# Reading a nanobody interface on a viral endolysin

The nanobody covered a patch of a viral endolysin where a helix, neighbouring strands and several loops presented aromatic and charged side chains.

Target sequence: MSSLMCMALVIFSEARGEPLKGKQAVAEVVATRSIEWNKDVCGVIYQKGQFTGIRNVKPPKEGTPARKEWEDCHAIAKKYVHDEKAVTKYKVKRPTNFTNRALYFNRGSSCSNGNYKITKIGNHVFCR

Starting nanobody (VHH): QVQLVQSGGGLVQAGGSLRLSCAASVRDFEDLTVGWYRQAPGKQRELVADIAANGRVFYADSGKGRFTISRDNAKNTVYLQMNRLKPEDTAVYYCHANDGGGPPKVAWGQGTQVTVSS

In silico complex, binder last:
């Protein structure tokens, strides 16, 4: 599975219904993890204990209500992943910094497990 | 879980130096992201510097060029070397760690007062 597909899947799974900035923030978290944990995008997303609900997520079929949002998530994902042919260390780009290098997020206004609260975007709080 | 024990700090004249230490009681220390934060009276806690599991460092503007973060994985310890201290560096300093790969393990140190007199 490509880094682009993995990024699109996690945005769709974790930020469905969130505003554009909220979807971008999720992509930022994955990219930051890829760099700091020295893992490719798919390695970050399918790591045990992380994003466990993503394993059964598939792109919605054309003509379904969710298809438009999937296409939006895929377009956003392109901004955070290098071309598969690019020779780069991490295969990720970070064109935005709304989350100030956040490593975690959860729904609500407070960080789970006591991590440092950076900011809230949409329905998620972003933490490091 | 993870426990962080801080040492160092105290009273120092402006222009002086201090080294803060943050020792972790954890098995996979090298997998942690460890950071130093500070909180002055009446202000929100703010990041000073952090060091990721892969050794990548970040410095906030407030201490850039004066502060150095480092880690010694053999001793499970992270250090913050603070040089050319200014009165505005006066705060309680906290270390913080989170897990870089497993279930989140989060801890804050107890806090260390740093006071810089003019």
């Amino acid at each position: 599975m490509s880094s682009l597909m993995c990024m699109a899947l996690v945005i769709f799974s974790e930020a469905r219904g969130e505003p554009l900035k909220g979807k971008q923030a999720v992509a930022e978290v994955v990219a930051t993890r890829s760099i700091e944990w020295n893992k490719d995008v798919c390695g970050v997303i399918y790591q045990k204990g992380q994003f466990t609900g993503i394993r059964n997520v598939k792109p919605p079929k054309e003509g379904t209500p969710a298809r438009k949002e999937w296409e939006d998530c895929h377009a956003i994902a392109k901004k955070y992943v290098h071309d598969e042919k690019a020779v780069t260390k991490y295969k990720v780009k970070r064109p935005t910094n709304f989350t100030n290098r956040a490593l975690y997020f959860n729904r609500g206004s407070s960080c789970s497990n006591g991590n440092y609260k950076i900011t809230k975007i949409g329905n998620h709080v972003f933490c490091r | 879980q993870v426990q962080l024990v801080q040492s160092g700090g105290g009273l120092v004249q402006a222009g002086g130096s201090l080294r803060l230490s943050c020792a972790a009681s954890v098995r996979d220390f090298e997998d942690l992201t460890v950071g130093w934060y500070r909180q002055a009276p009446g202000k929100q806690r703010e990041l000073v510097a952090d060091i990721a599991a892969n050794g990548r460092v970040f410095y906030a503007d407030s201490g850039k060029g004066r502060f150095t973060i480092s880690r010694d994985n053999a001793k499970n310890t992270v250090y913050l070397q603070m040089n050319r201290l200014k009165p505005e560096d006066t705060a309680v300093y906290y270390c913080h760690a989170n897990d870089g790969g497993g279930p989140p393990k989060v801890a804050w140190g107890q806090g260390t007062q740093v006071t810089v007199s003019s």

Numbering runs sequentially along each chain, not by an antibody scheme. All structures and outcomes here were computed, not measured.

At the start, the binder's CDR2 lay against target I35, E36, R101 and R128. CDR3 reached target W37, Q47 and Y104, while the framework met target Y116. Each mutant was compared with the template, meaning the best design up to that point.

## 1. N98L, G100L, G101T

In CDR3, N98 rested on target Y104, while the backbones of G100 and G101 hydrogen-bonded to target W37 and Q47, respectively. The mutant was predicted to destabilize the complex severely and was dropped. No reliable binding mode emerged. Replacing both glycines may have restricted the loop, but no single substitution could be blamed.

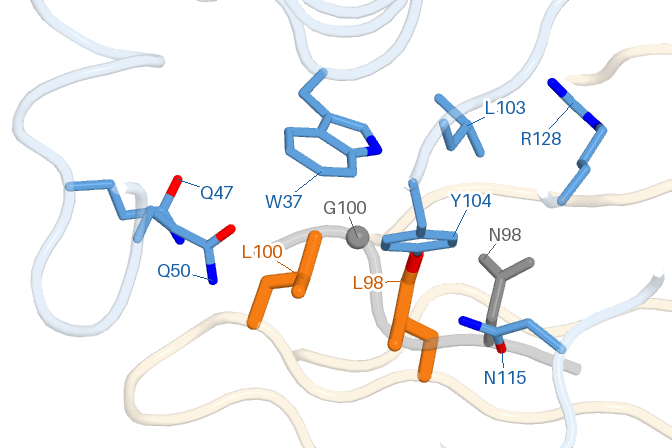
N98L and G100L near target W37, Q47 and Y104, with old side chains gray, new ones orange and target residues blue. These views use one predicted model apiece and draw its polar contacts as dashes; the text goes by what most predictions agree on, which may be fewer bonds.

## 2. T33Q, A53P

T33 in CDR1 packed against target L103, and A53 in CDR2 only grazed target E36. These substitutions were expected to help, and the mutant became the template.

Q33 kept the packing and added a hydrogen bond to target W37, against which P53 also settled. Glutamine's reach and proline's nonpolar ring plausibly suited that tryptophan. Elsewhere, binder L47 replaced Y37 against target Y116, and binder D50 lost its salt bridge to target R101 while keeping the one to R128.

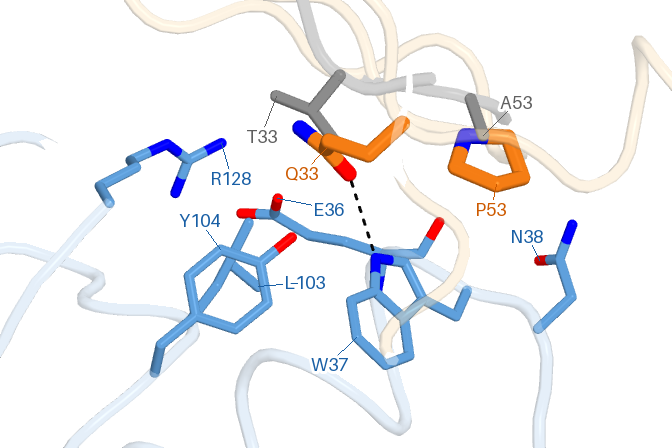
T33Q and A53P beside target E36, W37 and L103.

## 3. R56L, V57P

In CDR2, R56 lay on target I35, close to the like-charged target R94. The backbone of V57 hydrogen-bonded to target R101. The pair was predicted to stabilize the complex and was carried forward.

L56 only brushed target E36 and R101, P57 preserved the backbone bond, and binder A60 gained contact with target Y116. Relief of charge repulsion or a stiffer loop could explain the gain.

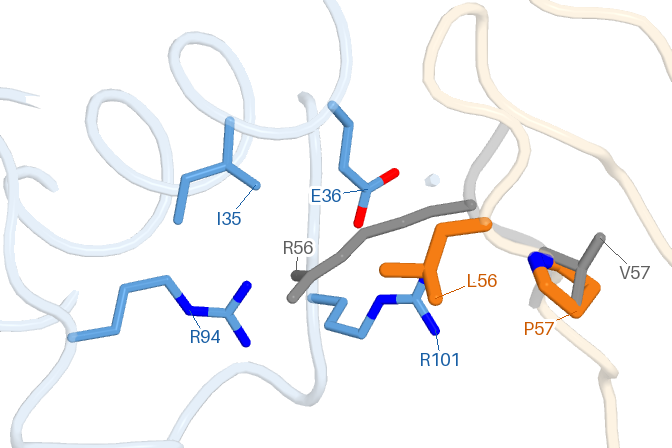
R56L and V57P with target I35, E36, R94 and R101.

## 4. L56G, P57R

L56 had little contact with the target, and P57 held the backbone bond to target R101. Changing both was expected to hurt, so the template stayed.

R57 retained that bond and G56 still skimmed target R101, so the contacts explained little. Greater flexibility, or a positive charge near the target arginine, may have been costly.

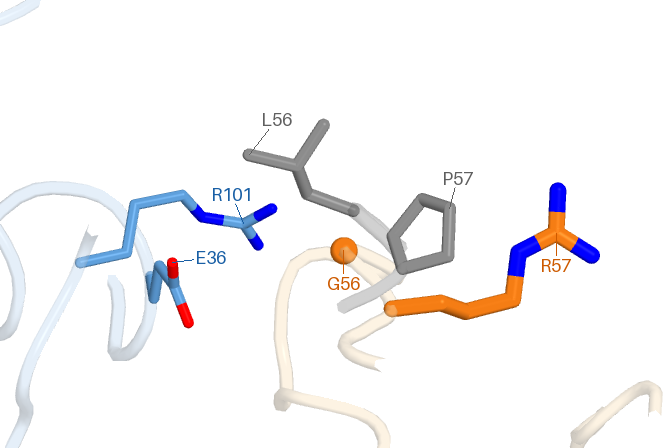
L56G and P57R near target E36 and R101.

## 5. D50R, P103E

D50 in CDR2 formed a salt bridge with target R128, whereas P103 in CDR3 lightly touched target G49, Q50 and N113. The prediction was strong destabilization, and the mutant was discarded. Its placement was uncertain. Turning an attractive charge pair into a repulsive one was a likely cause, although P103E was not tested separately.

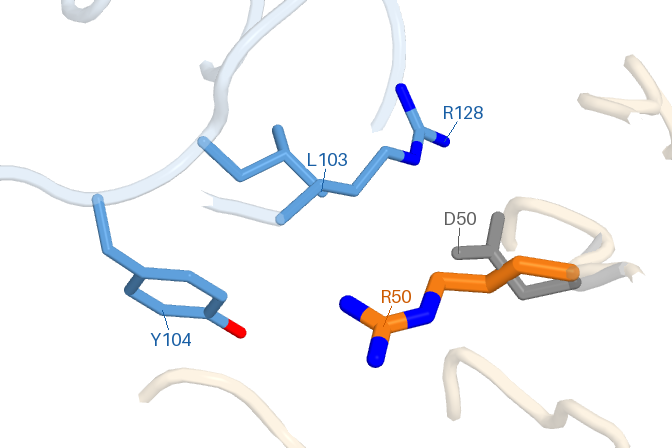
D50R, laid onto the template's pose, with target L103, Y104 and R128.

## 6. A52L, F58R

Within CDR2, A52 sat against target E36, and F58 against target N100, R101 and R128. This mutant was expected to hurt badly and was not kept. It could not be positioned with confidence. Leucine may have crowded a small space, while arginine would have put positive charge where an aromatic ring had met the target's arginines.

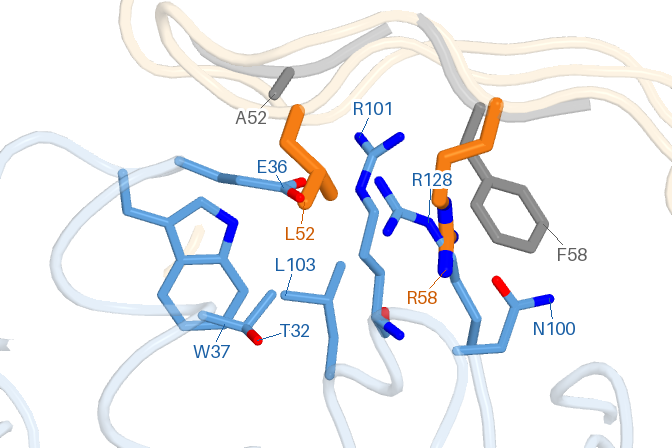
A52L and F58R, laid onto the template's pose, near target E36, N100, R101 and R128.

## 7. G100P, G102H

In the template's CDR3, G100 now made its backbone hydrogen bond to target Q47, and G102 grazed target Q47 and Q50. The substitutions were predicted to destabilize the complex and were set aside.

P100 kept the bond and packed on target W37. H102 lay against target K48 and hydrogen-bonded to its backbone. These added contacts did not explain the loss, which may have reflected loop strain from the combination.

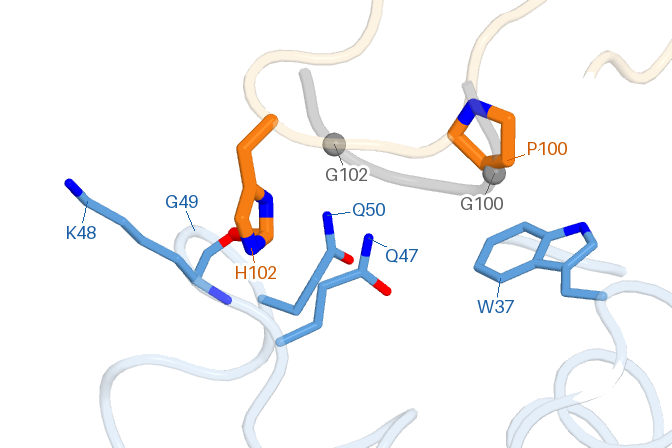
G100P and G102H among target W37, Q47, K48 and Q50.

## 8. P53V, F58I, G100P

P53 rested on target W37, F58 covered target N100, R101 and R128, and G100 bonded to target Q47. A large destabilization was predicted, leaving the template unchanged. No dependable pose was found. Isoleucine lacks the flat aromatic face that suits arginine, a plausible but unisolated cause.

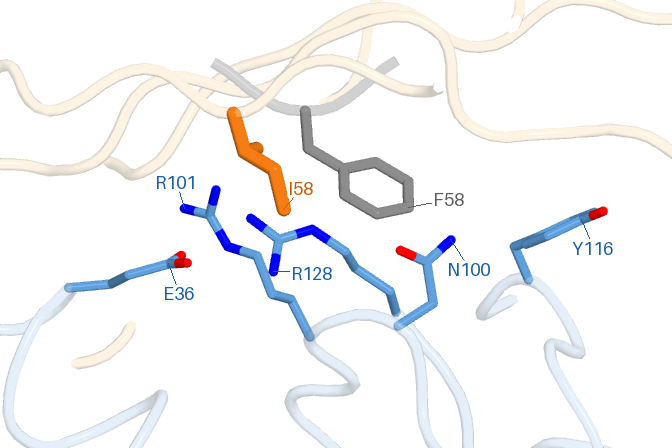
F58I with target N100, R101, Y116 and R128.

## 9. D50L, L56A

D50 paired with target R128, while L56 sat at the fringe of target E36 and R101. These CDR2 substitutions were expected to hurt greatly and were abandoned.

L50 still packed on target R128 but could not form a salt bridge, and A56 remained peripheral. Binder Q33 lost its bond to target W37, and F58 left target R101 while gaining Y116. Packing alone apparently could not replace the charge at position 50.

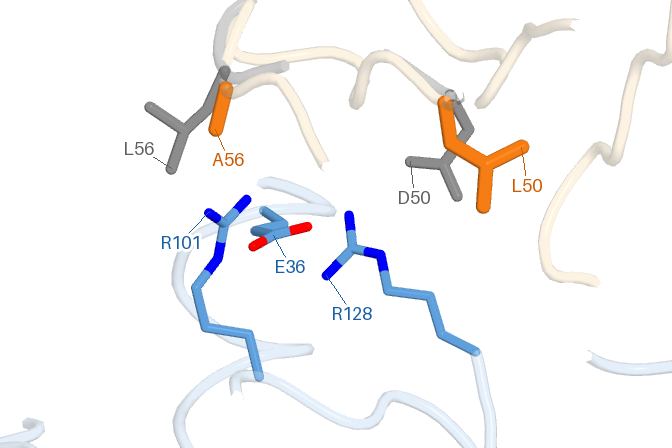
D50L and L56A beside target E36, R101 and R128.

## 10. P53I, G100L

P53 in CDR2 contacted target W37, and G100 in CDR3 hydrogen-bonded to target Q47. The mutant was predicted to destabilize the complex, and the template was retained.

Both new side chains packed on target W37, but L100 lacked the Q47 bond. I53 gained a backbone bond with target E36, while binder N54 lost its own, along with its packing there. Extra bulk seemed to come at the expense of existing contacts.

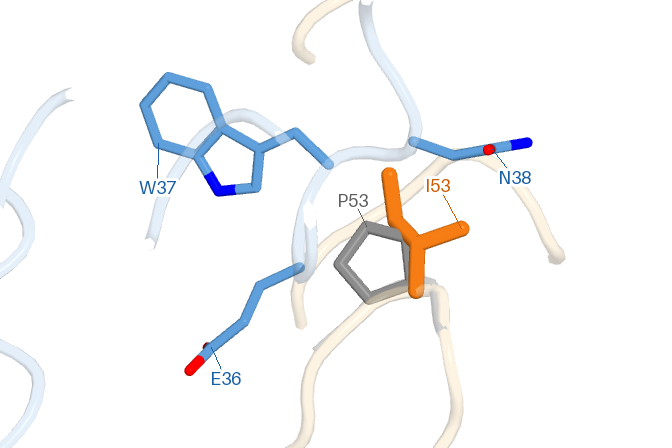
P53I next to target E36, W37 and N38.

## 11. D50Y, P53G, N54D

In CDR2, D50 bridged to target R128, P53 leaned on target W37, and N54 hydrogen-bonded to the backbones of target I35 and E36. Together the substitutions were expected to hurt severely, and none was kept.

The binding mode was unresolved. Tyrosine removed the charge partner for R128, glycine removed a packing ring, and aspartate put negative charge near E36. Any of these could have contributed.

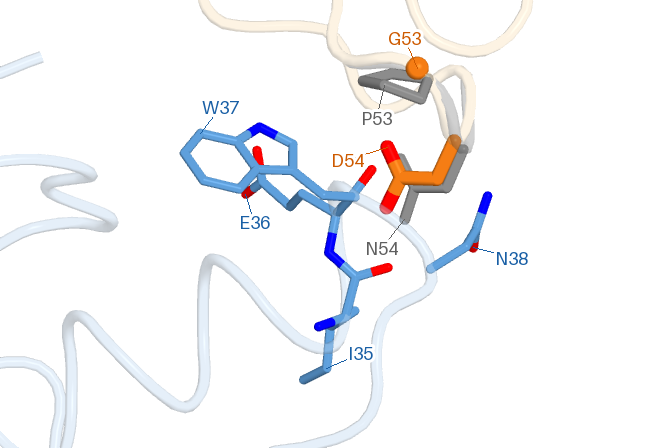
P53G and N54D, laid onto the template's pose, with target I35, E36 and W37.

## 12. A52R, N54S, L56K

A52 and N54 both packed on target E36, N54 also bonded to the target backbone, and L56 made only glancing contact. This CDR2 mutant was predicted to destabilize the complex sharply and was dropped.

There was no trustworthy pose to inspect. Arginine could in principle pair with E36, but like leucine it may have been too large for position 52. K56 also restored a positive charge that had earlier sat near target R94.

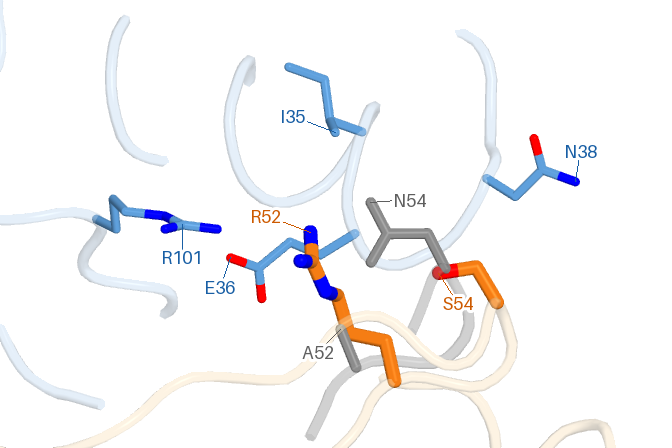
A52R and N54S near target I35, E36 and R101.

## 13. F58H, N98M, G101R

F58 in CDR2 lay against target N100, R101 and R128. In CDR3, N98 now hydrogen-bonded to target Y104, and the backbone of G101 to target Q50. The combination was expected to hurt a great deal and went no further.

H58 kept the arginine contacts but lost target N100, and binder A60 left target Y116. M98 packed on target Y104 without the hydrogen bond, and the new arginine's backbone bonded to target Q47 instead of Q50. The smaller ring at 58 or the lost glycine may have mattered, though these modest shifts did not clearly explain so large a decline.

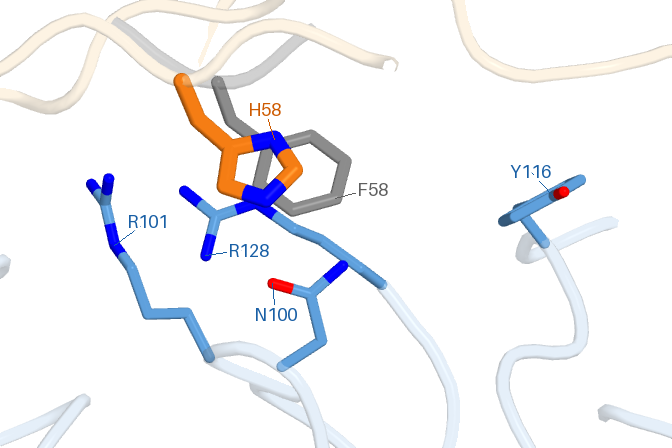
F58H among target N100, R101, Y116 and R128.

## 14. P57Y, F58E

In CDR2, P57 supplied the backbone bond to target R101, and F58 packed on target N100, R101 and R128. Marked destabilization was predicted, so the template stood. The mutant had no credible pose. Glutamate's charge might have suited the arginines, but the result hinted that phenylalanine's broad ring mattered more, with P57Y a possible contributor.

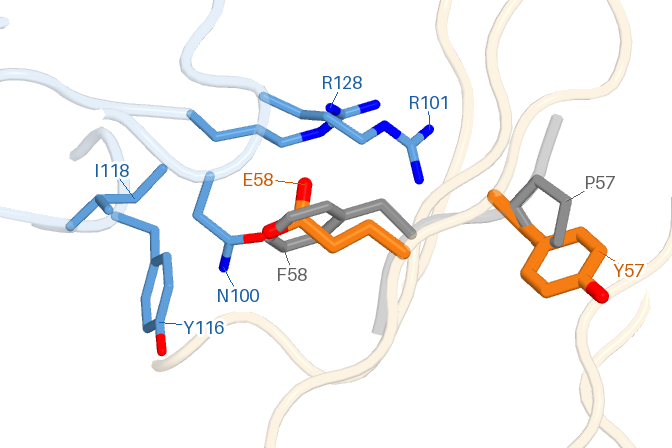
P57Y and F58E, laid onto the template's pose, near target N100, R101 and R128.

## 15. A52S, N98L, G100P

A52 in CDR2 rested on target E36. In CDR3, N98 bonded to target Y104 and G100 to target Q47. The mutant was predicted to stabilize the complex and became the template.

S52 stayed against target E36 and hydrogen-bonded to it and to target R128. P100 added packing on target W37 while keeping the Q47 bond, and L98 only brushed target W37 and Y104. Binder F58 and D61 gained contacts with target Y116. Serine's small polar side chain plausibly fitted where larger ones had not, but credit could not be divided. N98L and G100P had both appeared in poorer mutants, showing why a combination's outcome cannot be assigned to each member.

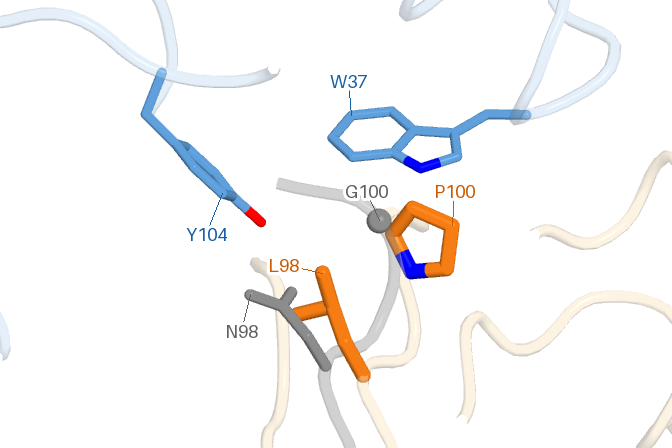
N98L and G100P beside target W37 and Y104.

## What this target wants from a binder

Mutant 15 was the best design overall, with a confidently modelled interface predicted to be far more stable than the starting one. It carried T33Q, A52S, A53P, R56L, V57P, N98L and G100P.

Final sequence: QVQLVQSGGGLVQAGGSLRLSCAASVRDFEDLQVGWYRQAPGKQRELVADISPNGLPFYADSGKGRFTISRDNAKNTVYLQMNRLKPEDTAVYYCHALDPGGPPKVAWGQGTQVTVSS

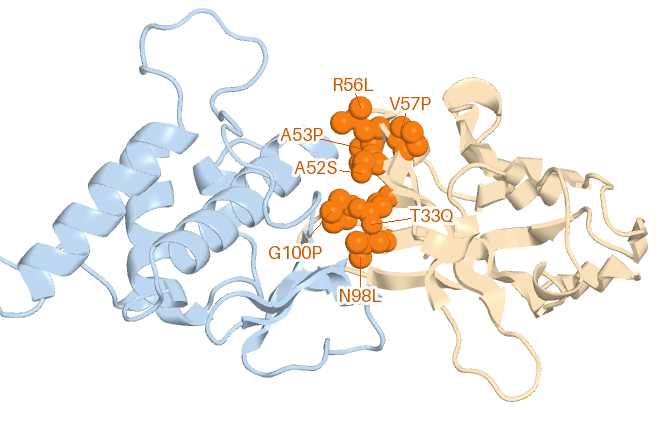
The final complex, with the target pale blue, the binder pale orange and side chains that differ from the start shown as orange spheres.

The predictions favored an interface centred on CDR2: an acidic D50 against target R128, a small hydrogen-bonding S52 between target E36 and R128, N54 along the backbone of target I35 and E36, and an aromatic F58 across target N100, R101, Y116 and R128. Around target W37, they favored a hydrogen-bonding Q33 and compact prolines at binder positions 53 and 100. Binder P57 held target R101 through its backbone, and framework residues L47, A60 and D61 engaged target Y116.

The predictions argued against losing the charge at binder position 50, adding bulk at 52, placing positive charge at 56, or replacing F58 or G101. Because substitutions always came in groups, these preferences remain inferences.